Biochemist: What is the target, and where does the binder sit?

Structural biologist: It is mitochondrial cardiolipin hydrolase from Tenebrionidae, possibly a single domain of it. The site comprises a strand and neighbouring loops and helices. Every structure and binding effect here comes from computational prediction, not measurement.

Biochemist: The target sequence is: MKNVMCSSHFNTHTACEDNCSVTHLNTLLRFLGSAKYSISLCMYMVTLKQVTDELIKAEDRGVKVRIITDHVMYKMERSKTKLLKERYGFEVRTPPYQDSLMHHKYCLVDAEDPNLQKMFLGSLNLTVQGCLKNFEFVCITNNSTMIKRYNEEFESLWTTFENSDIFL

The 78-residue minibinder, our initial baseline, is: MKRKKYILRSTDPDRPAEATANLTVNDAGNYRILAEWDDGIFLTLLLGRFLTDEAALQIVAAVFDPDLVFEIELVEEN

Co-folded model of the target and the binder:
Amino acid sequence: MKNVMCSSHFNTHTACEDNCSVTHLNTLLRFLGSAKYSISLCMYMVTLKQVTDELIKAEDRGVKVRIITDHVMYKMERSKTKLLKERYGFEVRTPPYQDSLMHHKYCLVDAEDPNLQKMFLGSLNLTVQGCLKNFEFVCITNNSTMIKRYNEEFESLWTTFENSDIFL
Amino acid sequence: MKRKKYILRSTDPDRPAEATANLTVNDAGNYRILAEWDDGIFLTLLLGRFLTDEAALQIVAAVFDPDLVFEIELVEEN
């Protein structure tokens, strides 16, 4: 099975073909690395070190990074969003209460610049399980109508979750 | 692994739109599609598993604009 072989390559960071899980992960990491001004990440589950590395590099470049994640997933031992908030001072928010999941999976880059703006959306959690084992899809686009609508949703959620520390 | 190029053309004469889509699919049915429309809008599909090229390309078209119907033409295959 190609997925089994790509599982081996994922651990060694060696891509074997265009549809290899390493190639797909690298495409998403380059997406994050392309940010000049802002990253708005709305993601249910983040456990990949490679993602935290790109987000830390983005903050070092002066990129404004904001993260919305799920309350339960934030608290998990392997949570990278918890690491980013507690060790690196990132702005991370969660829903105000646990009876509803924040189950969205999208990311906006440079939404304020019509020449640079892009986003991804899909079914993928930023986890090894998502990248290697699950049947997932991810769409990356610069469609301005989509970016505007998703950015409005992100801003709405950001404001709604302003006091997330009360519920942690 | 198969590599193909498609043209997607809107069938609505009042809302013309055209994209070039470069598609690869491996033996496990995993797709990678890089589509670019005339106005510089792009969409990349990653990690998609589909039974046919048409199914994958219809997702690309629907994400671009779900109210448009696109004709899909294979123009190159390697």

The binder's Thr24, in strand 2, hydrogen-bonds to target Asn19. How does p.Thr24Phe look for binding?

Structural biologist: Unremarkable, with predicted binding about unchanged, so the baseline stays. Phenylalanine has no hydroxyl, but its backbone bonds to target Asn19, which may compensate.

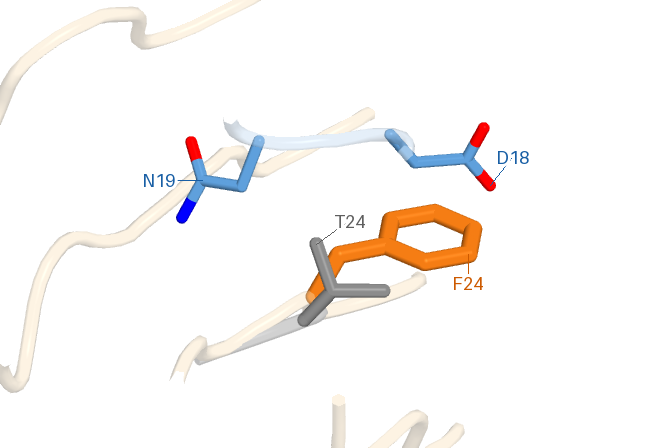
The p.Thr24Phe site with target Asp18 and Asn19; close-ups show the old side chain in gray, the new in orange and target residues in blue. These views use one predicted model apiece and draw its polar contacts as dashes; the text follows the consensus of the predictions, so the two can differ.

Biochemist: Binder Phe64, in helix 1, bonds through its backbone to target Asn143. Would you expect p.Phe64Trp to destabilise the complex?

Structural biologist: No, predicted stability stays much the same. Tryptophan only grazes target Asn143, so the larger ring seems to add little. The baseline keeps phenylalanine.

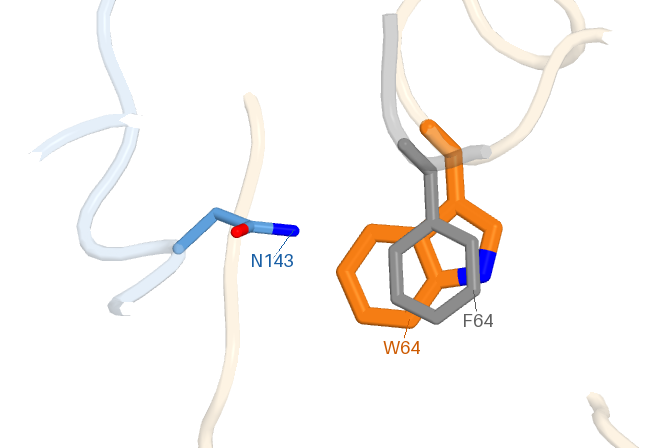
The p.Phe64Trp site with target Asn143.

Biochemist: Binder Val25, in strand 2, hardly reaches target Asn19. Would p.Val25Lys bind any differently?

Structural biologist: No, essentially no differently in the prediction, and it is not retained. Lysine is just as peripheral, and its charge apparently finds no partner.

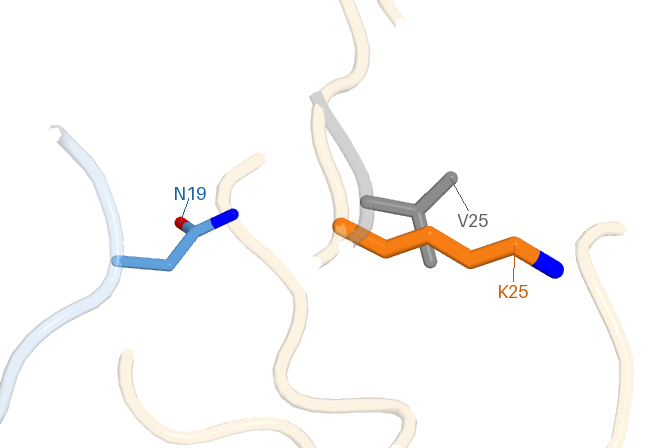
The p.Val25Lys site with target Asn19.

Biochemist: Binder Asn26, in strand 2, rests against target Glu17 and Asn19, and binder loop residue Ile41 against target Asn143. Does p.Asn26Gly with p.Ile41Asp impair binding?

Structural biologist: No; predicted binding is left intact, and the baseline stands. Both replacements only brush the target, and binder Thr24 loses its bond to target Asn19. New packing between binder Thr44 and target Ile140 may offset that.

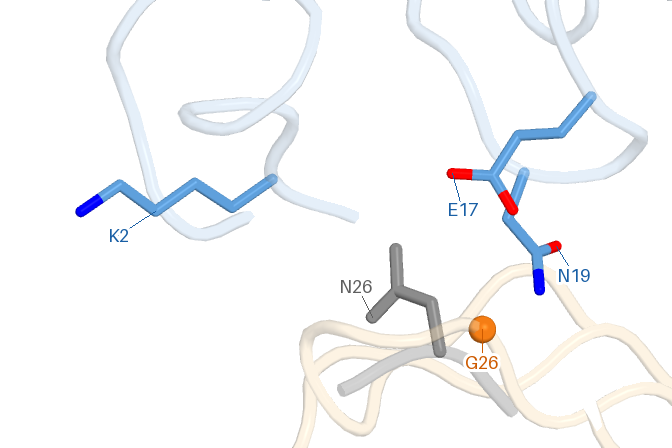
The p.Asn26Gly site with target Lys2, Glu17 and Asn19.

Biochemist: Binder Val63, in helix 1, contacts target Met146. Describe how the p.Val63Trp candidate binds compared with the baseline.

Structural biologist: It is modelled to bind much as the baseline does, so valine stays. The indole lies against target Phe137 and Cys139, while binder Leu43 loses that cysteine, probably an even exchange of hydrophobic contacts.

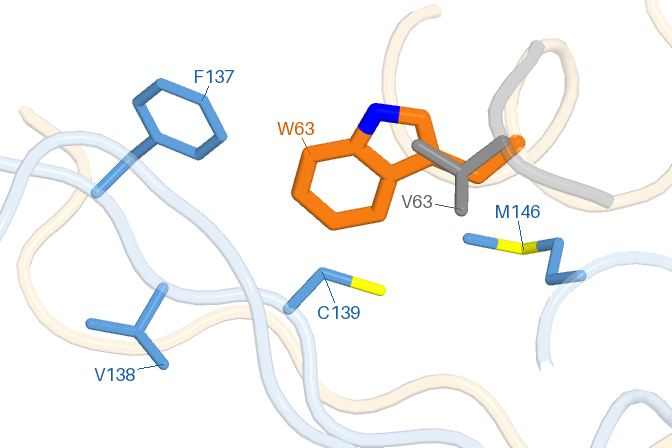
The p.Val63Trp site with target Phe137, Val138, Cys139 and Met146.

Biochemist: Binder Leu46, in strand 4, touches target His24 and Thr27 and pairs backbones with target Val138. Tell me whether p.Leu46Phe affects binding when combined with p.Thr24Gln, which replaces the threonine bonded to target Asn19.

Structural biologist: It doesn't appear to in the prediction, and neither is kept. Binder Phe46 preserves those contacts and adds packing against target Val138, while binder Gln24 loses the hydrogen bond. The effects could cancel, or both could be small.

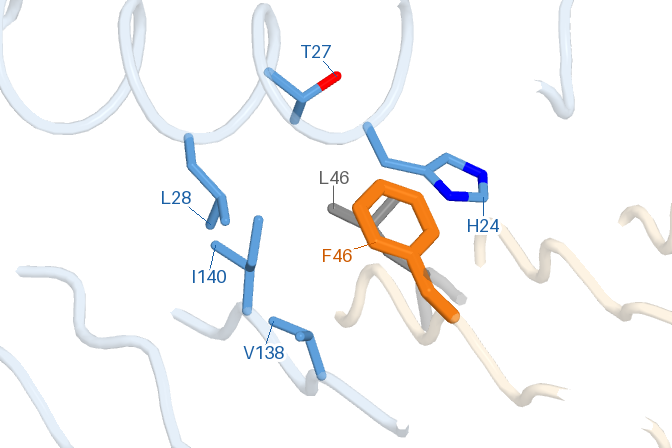
The p.Leu46Phe site with target His24, Thr27, Leu28, Val138 and Ile140.

Biochemist: Binder loop residue Phe42 lies against target Ile140, Thr141 and Asn142, with backbone bonds to the latter two. How does p.Phe42Thr look?

Structural biologist: Promising: predicted binding improves, and this becomes the baseline. Threonine gives up the ring's packing but keeps the backbone bonds, and binder Ile59 now meets target Phe137. A smaller, polar side chain may suit this polar stretch better.

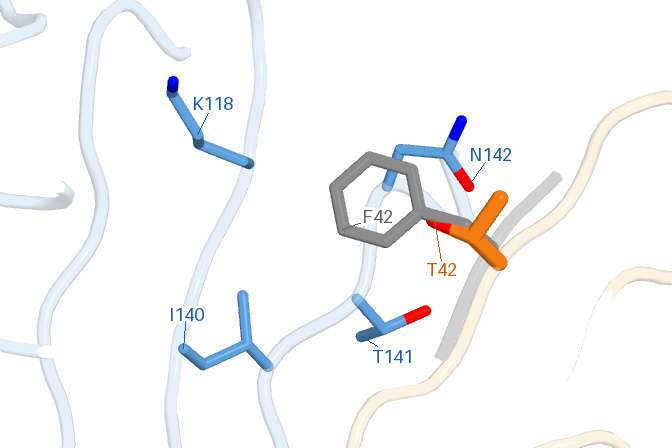
The p.Phe42Thr site with target Lys118, Ile140, Thr141 and Asn142.

Biochemist: Binder Tyr31, in strand 3, only skims target Asn19 and His24. Would you expect p.Tyr31Arg to destabilise the complex?

Structural biologist: Yes, the complex is predicted to be destabilised, so tyrosine stays. Arginine makes equally marginal contact, but binder Leu47 trades target His24 and Leu124 for Phe137, and binder Phe64 loses its bond to target Asn143. Tyrosine may help position other binder residues.

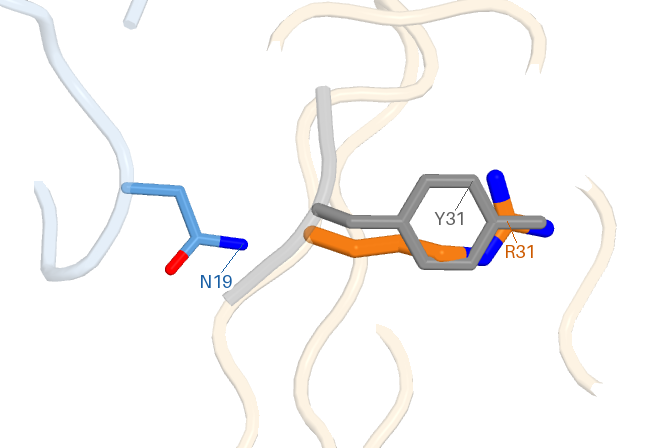
The p.Tyr31Arg site with target Asn19.

Biochemist: Binder Thr24 bonds to target Asn19 through side chain and backbone, and binder Ile41 leans on target Asn143. Would p.Thr24Glu with p.Ile41Gly bind any differently?

Structural biologist: Yes, more weakly by prediction, and both are dropped. The binder cannot be placed reliably, so there are no contacts to explain the result, and neither mutation can be singled out.

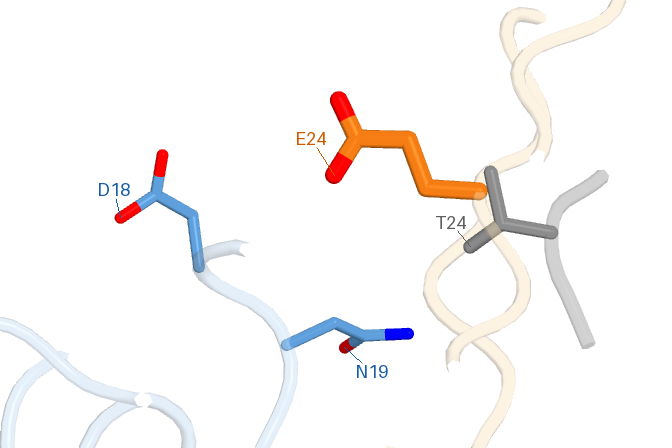
The p.Thr24Glu site with target Asp18 and Asn19.

Biochemist: Binder Thr42 holds target Thr141 and Asn142 through its backbone. Does p.Thr42Asp impair binding?

Structural biologist: No, it improves predicted binding and joins the baseline. Aspartate touches and hydrogen-bonds to target Asn143, whose amide is a natural donor for a carboxylate. Backbone bonds now run from binder Ile41 to target Asn142 and from binder Leu43 to target Thr141. This suggests that the pairing slides by one residue into a more favorable register.

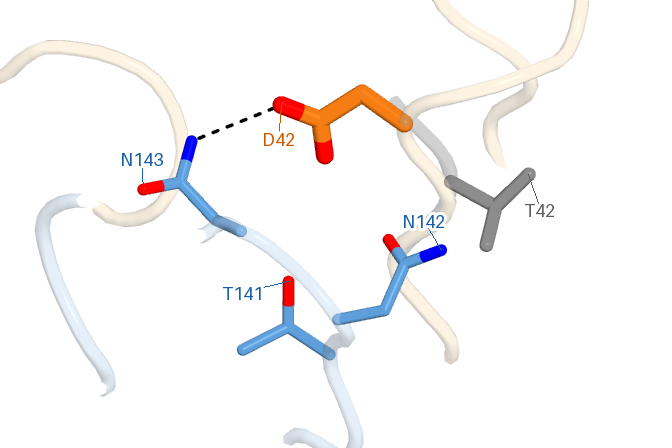
The p.Thr42Asp site with target Thr141, Asn142 and Asn143, the old binder overlaid on the new pose.

Biochemist: Given that backbone bond from binder Ile41 to target Asn142, describe how the p.Ile41Leu candidate binds.

Structural biologist: About as the baseline does, by prediction, so isoleucine remains. Leucine keeps the bond, which presumably depends little on how the side chain branches.

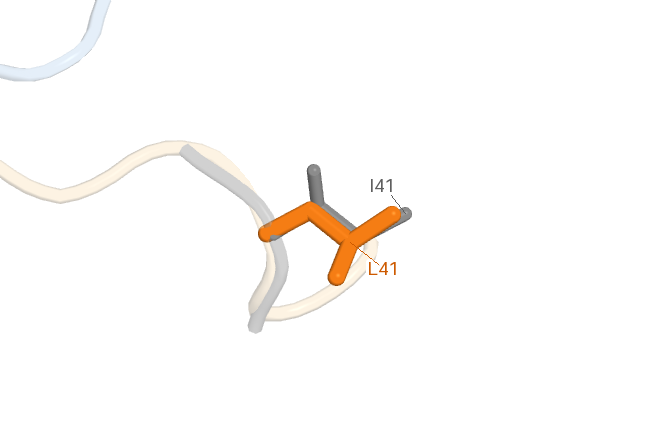
The p.Ile41Leu site, with no target residue near enough to draw.

Biochemist: Binder Asp42 touches and bonds to target Asn143. Tell me whether p.Asp42Asn affects binding.

Structural biologist: It seems to: predicted binding weakens greatly, and aspartate stays. Asparagine returns to backbone bonding with target Thr141 and Asn142, and binder Leu43 loses those bonds. Since the two side chains are similar in size, the carboxylate probably sustains the shifted pairing.

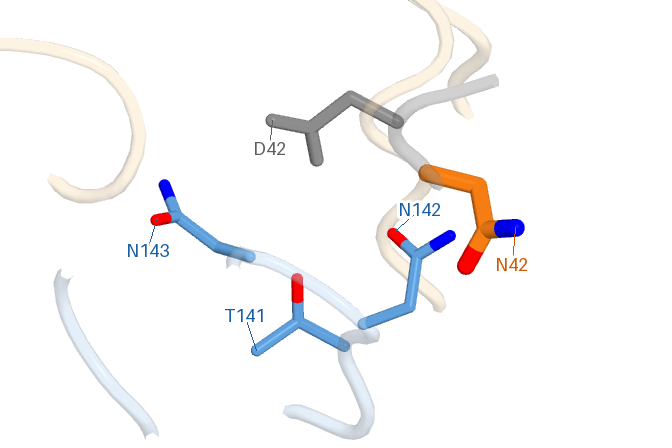
The p.Asp42Asn site with target Thr141, Asn142 and Asn143.

Biochemist: The binder's terminal Met1 touches target Asn19. Its Arg49, in strand 4, lies against target Phe135 and pairs backbones with target Glu136. How does p.Met1Ala with p.Arg49Leu look?

Structural biologist: Poor; predicted binding deteriorates, so neither is kept. Binder Ala1 has no lasting contact, while binder Leu49 keeps arginine's contacts and adds target Lys2. Losing methionine's packing or arginine's polarity could matter, but this candidate cannot separate them.

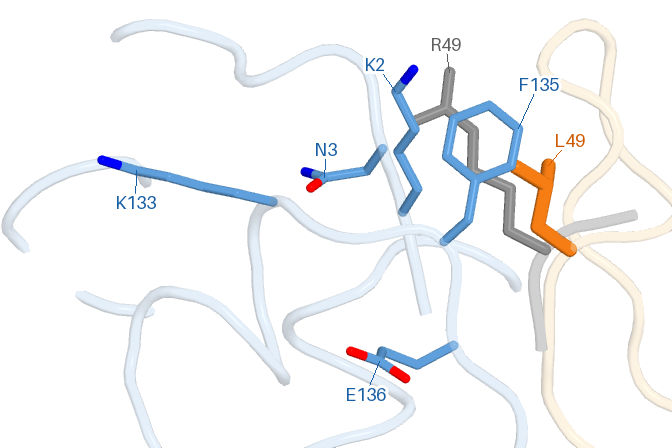
The p.Arg49Leu site with target Lys2, Asn3, Lys133, Phe135 and Glu136.

Biochemist: Binder Thr24 still bonds to target Asn19. Would you expect p.Thr24Glu alone to destabilise the complex?

Structural biologist: No, computed stability stays about the same, and the baseline is unchanged. Glutamate keeps only the backbone bond, but binder Asn26 gains a bond to the backbone of target Asn19, perhaps making up the difference.

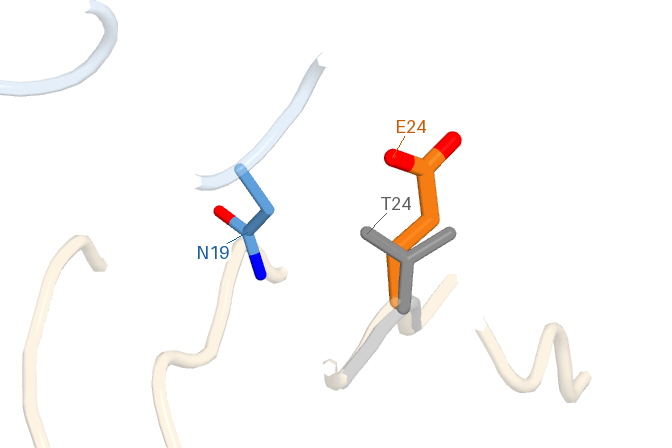
The p.Thr24Glu site with target Asn19.

Biochemist: Binder Val25 grazes target Asn19, and binder Arg49 engages target Phe135 and Glu136. Would p.Val25Ser with p.Arg49Asn bind any differently?

Structural biologist: Yes, more strongly in the prediction, and both enter the baseline. Binder Ser25 remains peripheral. Binder Asn49 retains arginine's contacts and adds a hydrogen bond to the backbone of target Glu136. Its short amide plausibly reinforces the strand pairing, although neither mutation is assessed alone.

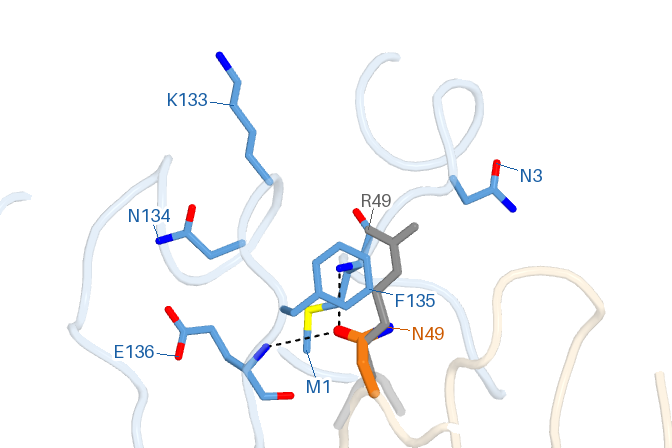
The p.Arg49Asn site with target Met1, Asn3, Lys133, Asn134, Phe135 and Glu136.

Biochemist: In this baseline, binder Asp42 bonds to target Asn143. Does p.Asp42Thr impair binding?

Structural biologist: Yes, predicted binding is severely impaired, so aspartate remains. That bond disappears, and threonine takes the backbone bonds to target Thr141 and Asn142 back from binder Leu43. As with asparagine, a neutral polar group seems unable to hold the shifted register.

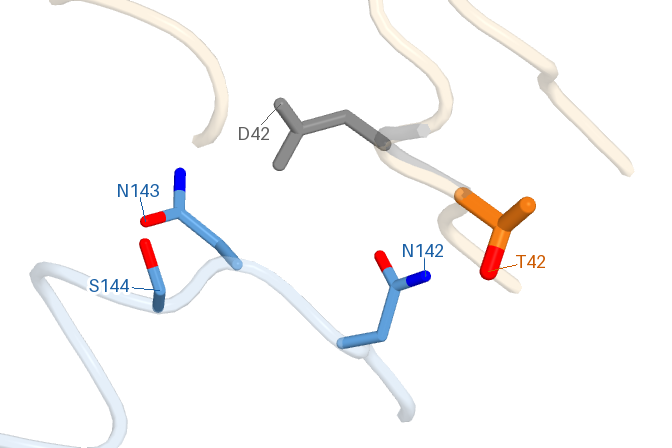
The p.Asp42Thr site with target Asn142, Asn143 and Ser144.

Biochemist: Binder Asn26 bonds to target Glu17 and touches target Asn19. Binder Leu47, in strand 4, nestles against target His24, Thr27 and Val138, pairing backbones with that valine. Describe how p.Asn26Ala with p.Leu47Gly binds.

Structural biologist: Far more weakly than the baseline, by prediction, and both are discarded. The replacements scarcely reach the target, the binder shifts, and its Asp42 loses target Asn143. Glycine removes hydrophobic bulk and may loosen the strand, while alanine removes a hydrogen-bonding group; either could contribute.

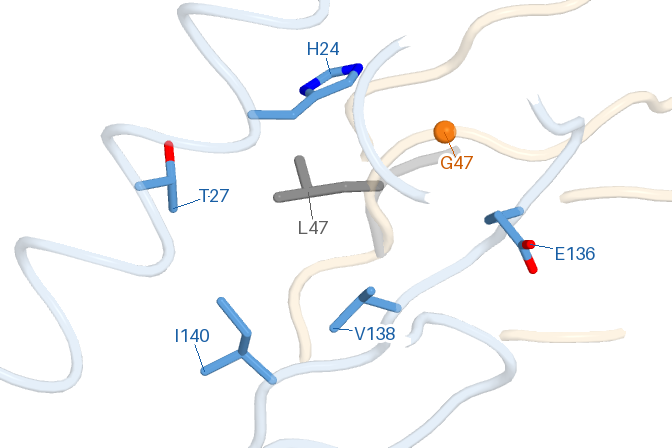
The p.Leu47Gly site with target His24, Thr27, Glu136, Val138 and Ile140.

Biochemist: Binder Thr24 retains its side-chain and backbone bonds to target Asn19. Tell me whether p.Thr24Glu affects binding on the current baseline.

Structural biologist: It seems to: predicted binding weakens sharply, so threonine stays. Again glutamate keeps only the backbone bond, but now binder Asn26 loses its packing against target Asn19 and gains no compensating bond. Tolerance apparently depends on binder positions 25 or 49, though these modest contact changes don't fully explain so large a drop.

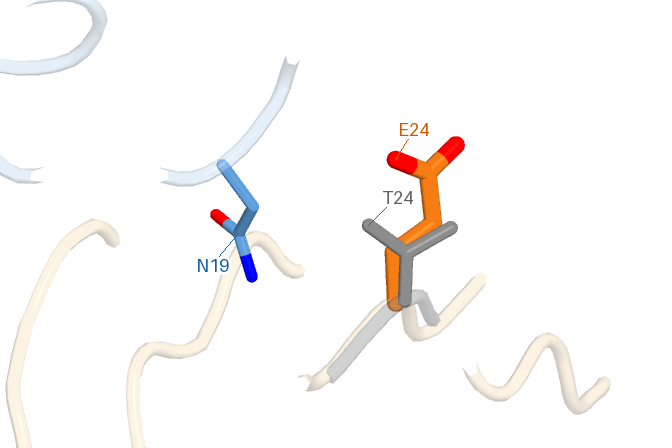
The p.Thr24Glu site beside target Asn19.

Biochemist: Which candidate ranks best overall?

Structural biologist: The one carrying p.Val25Ser, p.Phe42Asp and p.Arg49Asn relative to the start. It is predicted to bind far better than the starting design, with a confidently modelled interface.

Its sequence is: MKRKKYILRSTDPDRPAEATANLTSNDAGNYRILAEWDDGIDLTLLLGNFLTDEAALQIVAAVFDPDLVFEIELVEEN

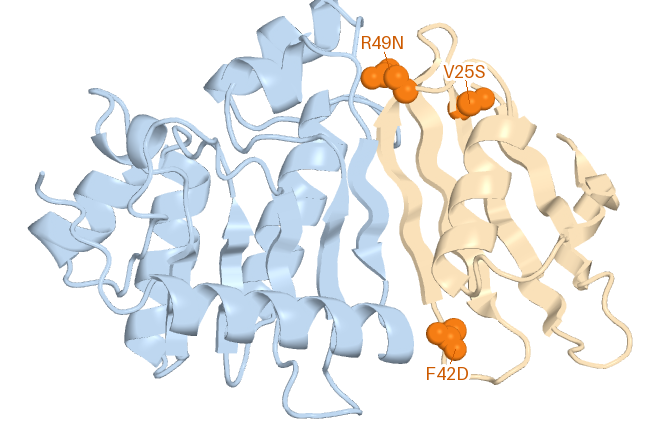
The whole final complex, with the target in pale blue, the binder in pale orange and side chains that differ from the start as orange spheres.

Biochemist: So what does this target want from a binder?

Structural biologist: The predictions favor a paired strand, with binder Leu43, Leu45, Leu47 and Asn49 bonding backbone to backbone with target Asn142, Ile140, Val138 and Glu136, respectively. Hydrophobic side chains flank it: binder Leu47 meets target His24, Thr27 and Val138, while binder Leu46, Phe50 and Val63 together cover target Phe137 and Cys139.

The clearest preference is for aspartate at binder position 42, facing target Asn143. At the strand's other end, binder Asn49 is favored in combination with Ser25. Small polar side chains, binder Thr24 and Asn26, suit the target loop from Glu17 to Asn19, where binder Arg3 forms a salt bridge with target Asp18.

Larger aromatics at binder positions 24, 63 and 64 bring no predicted gain. Within the binder, the predictions argue against neutralising Asp42, putting arginine at 31 or risking glutamate at 24, whose cost varies with the background. They also disfavor alanine at 1 together with leucine at 49, and stripping the side chains from 26 and 47 together.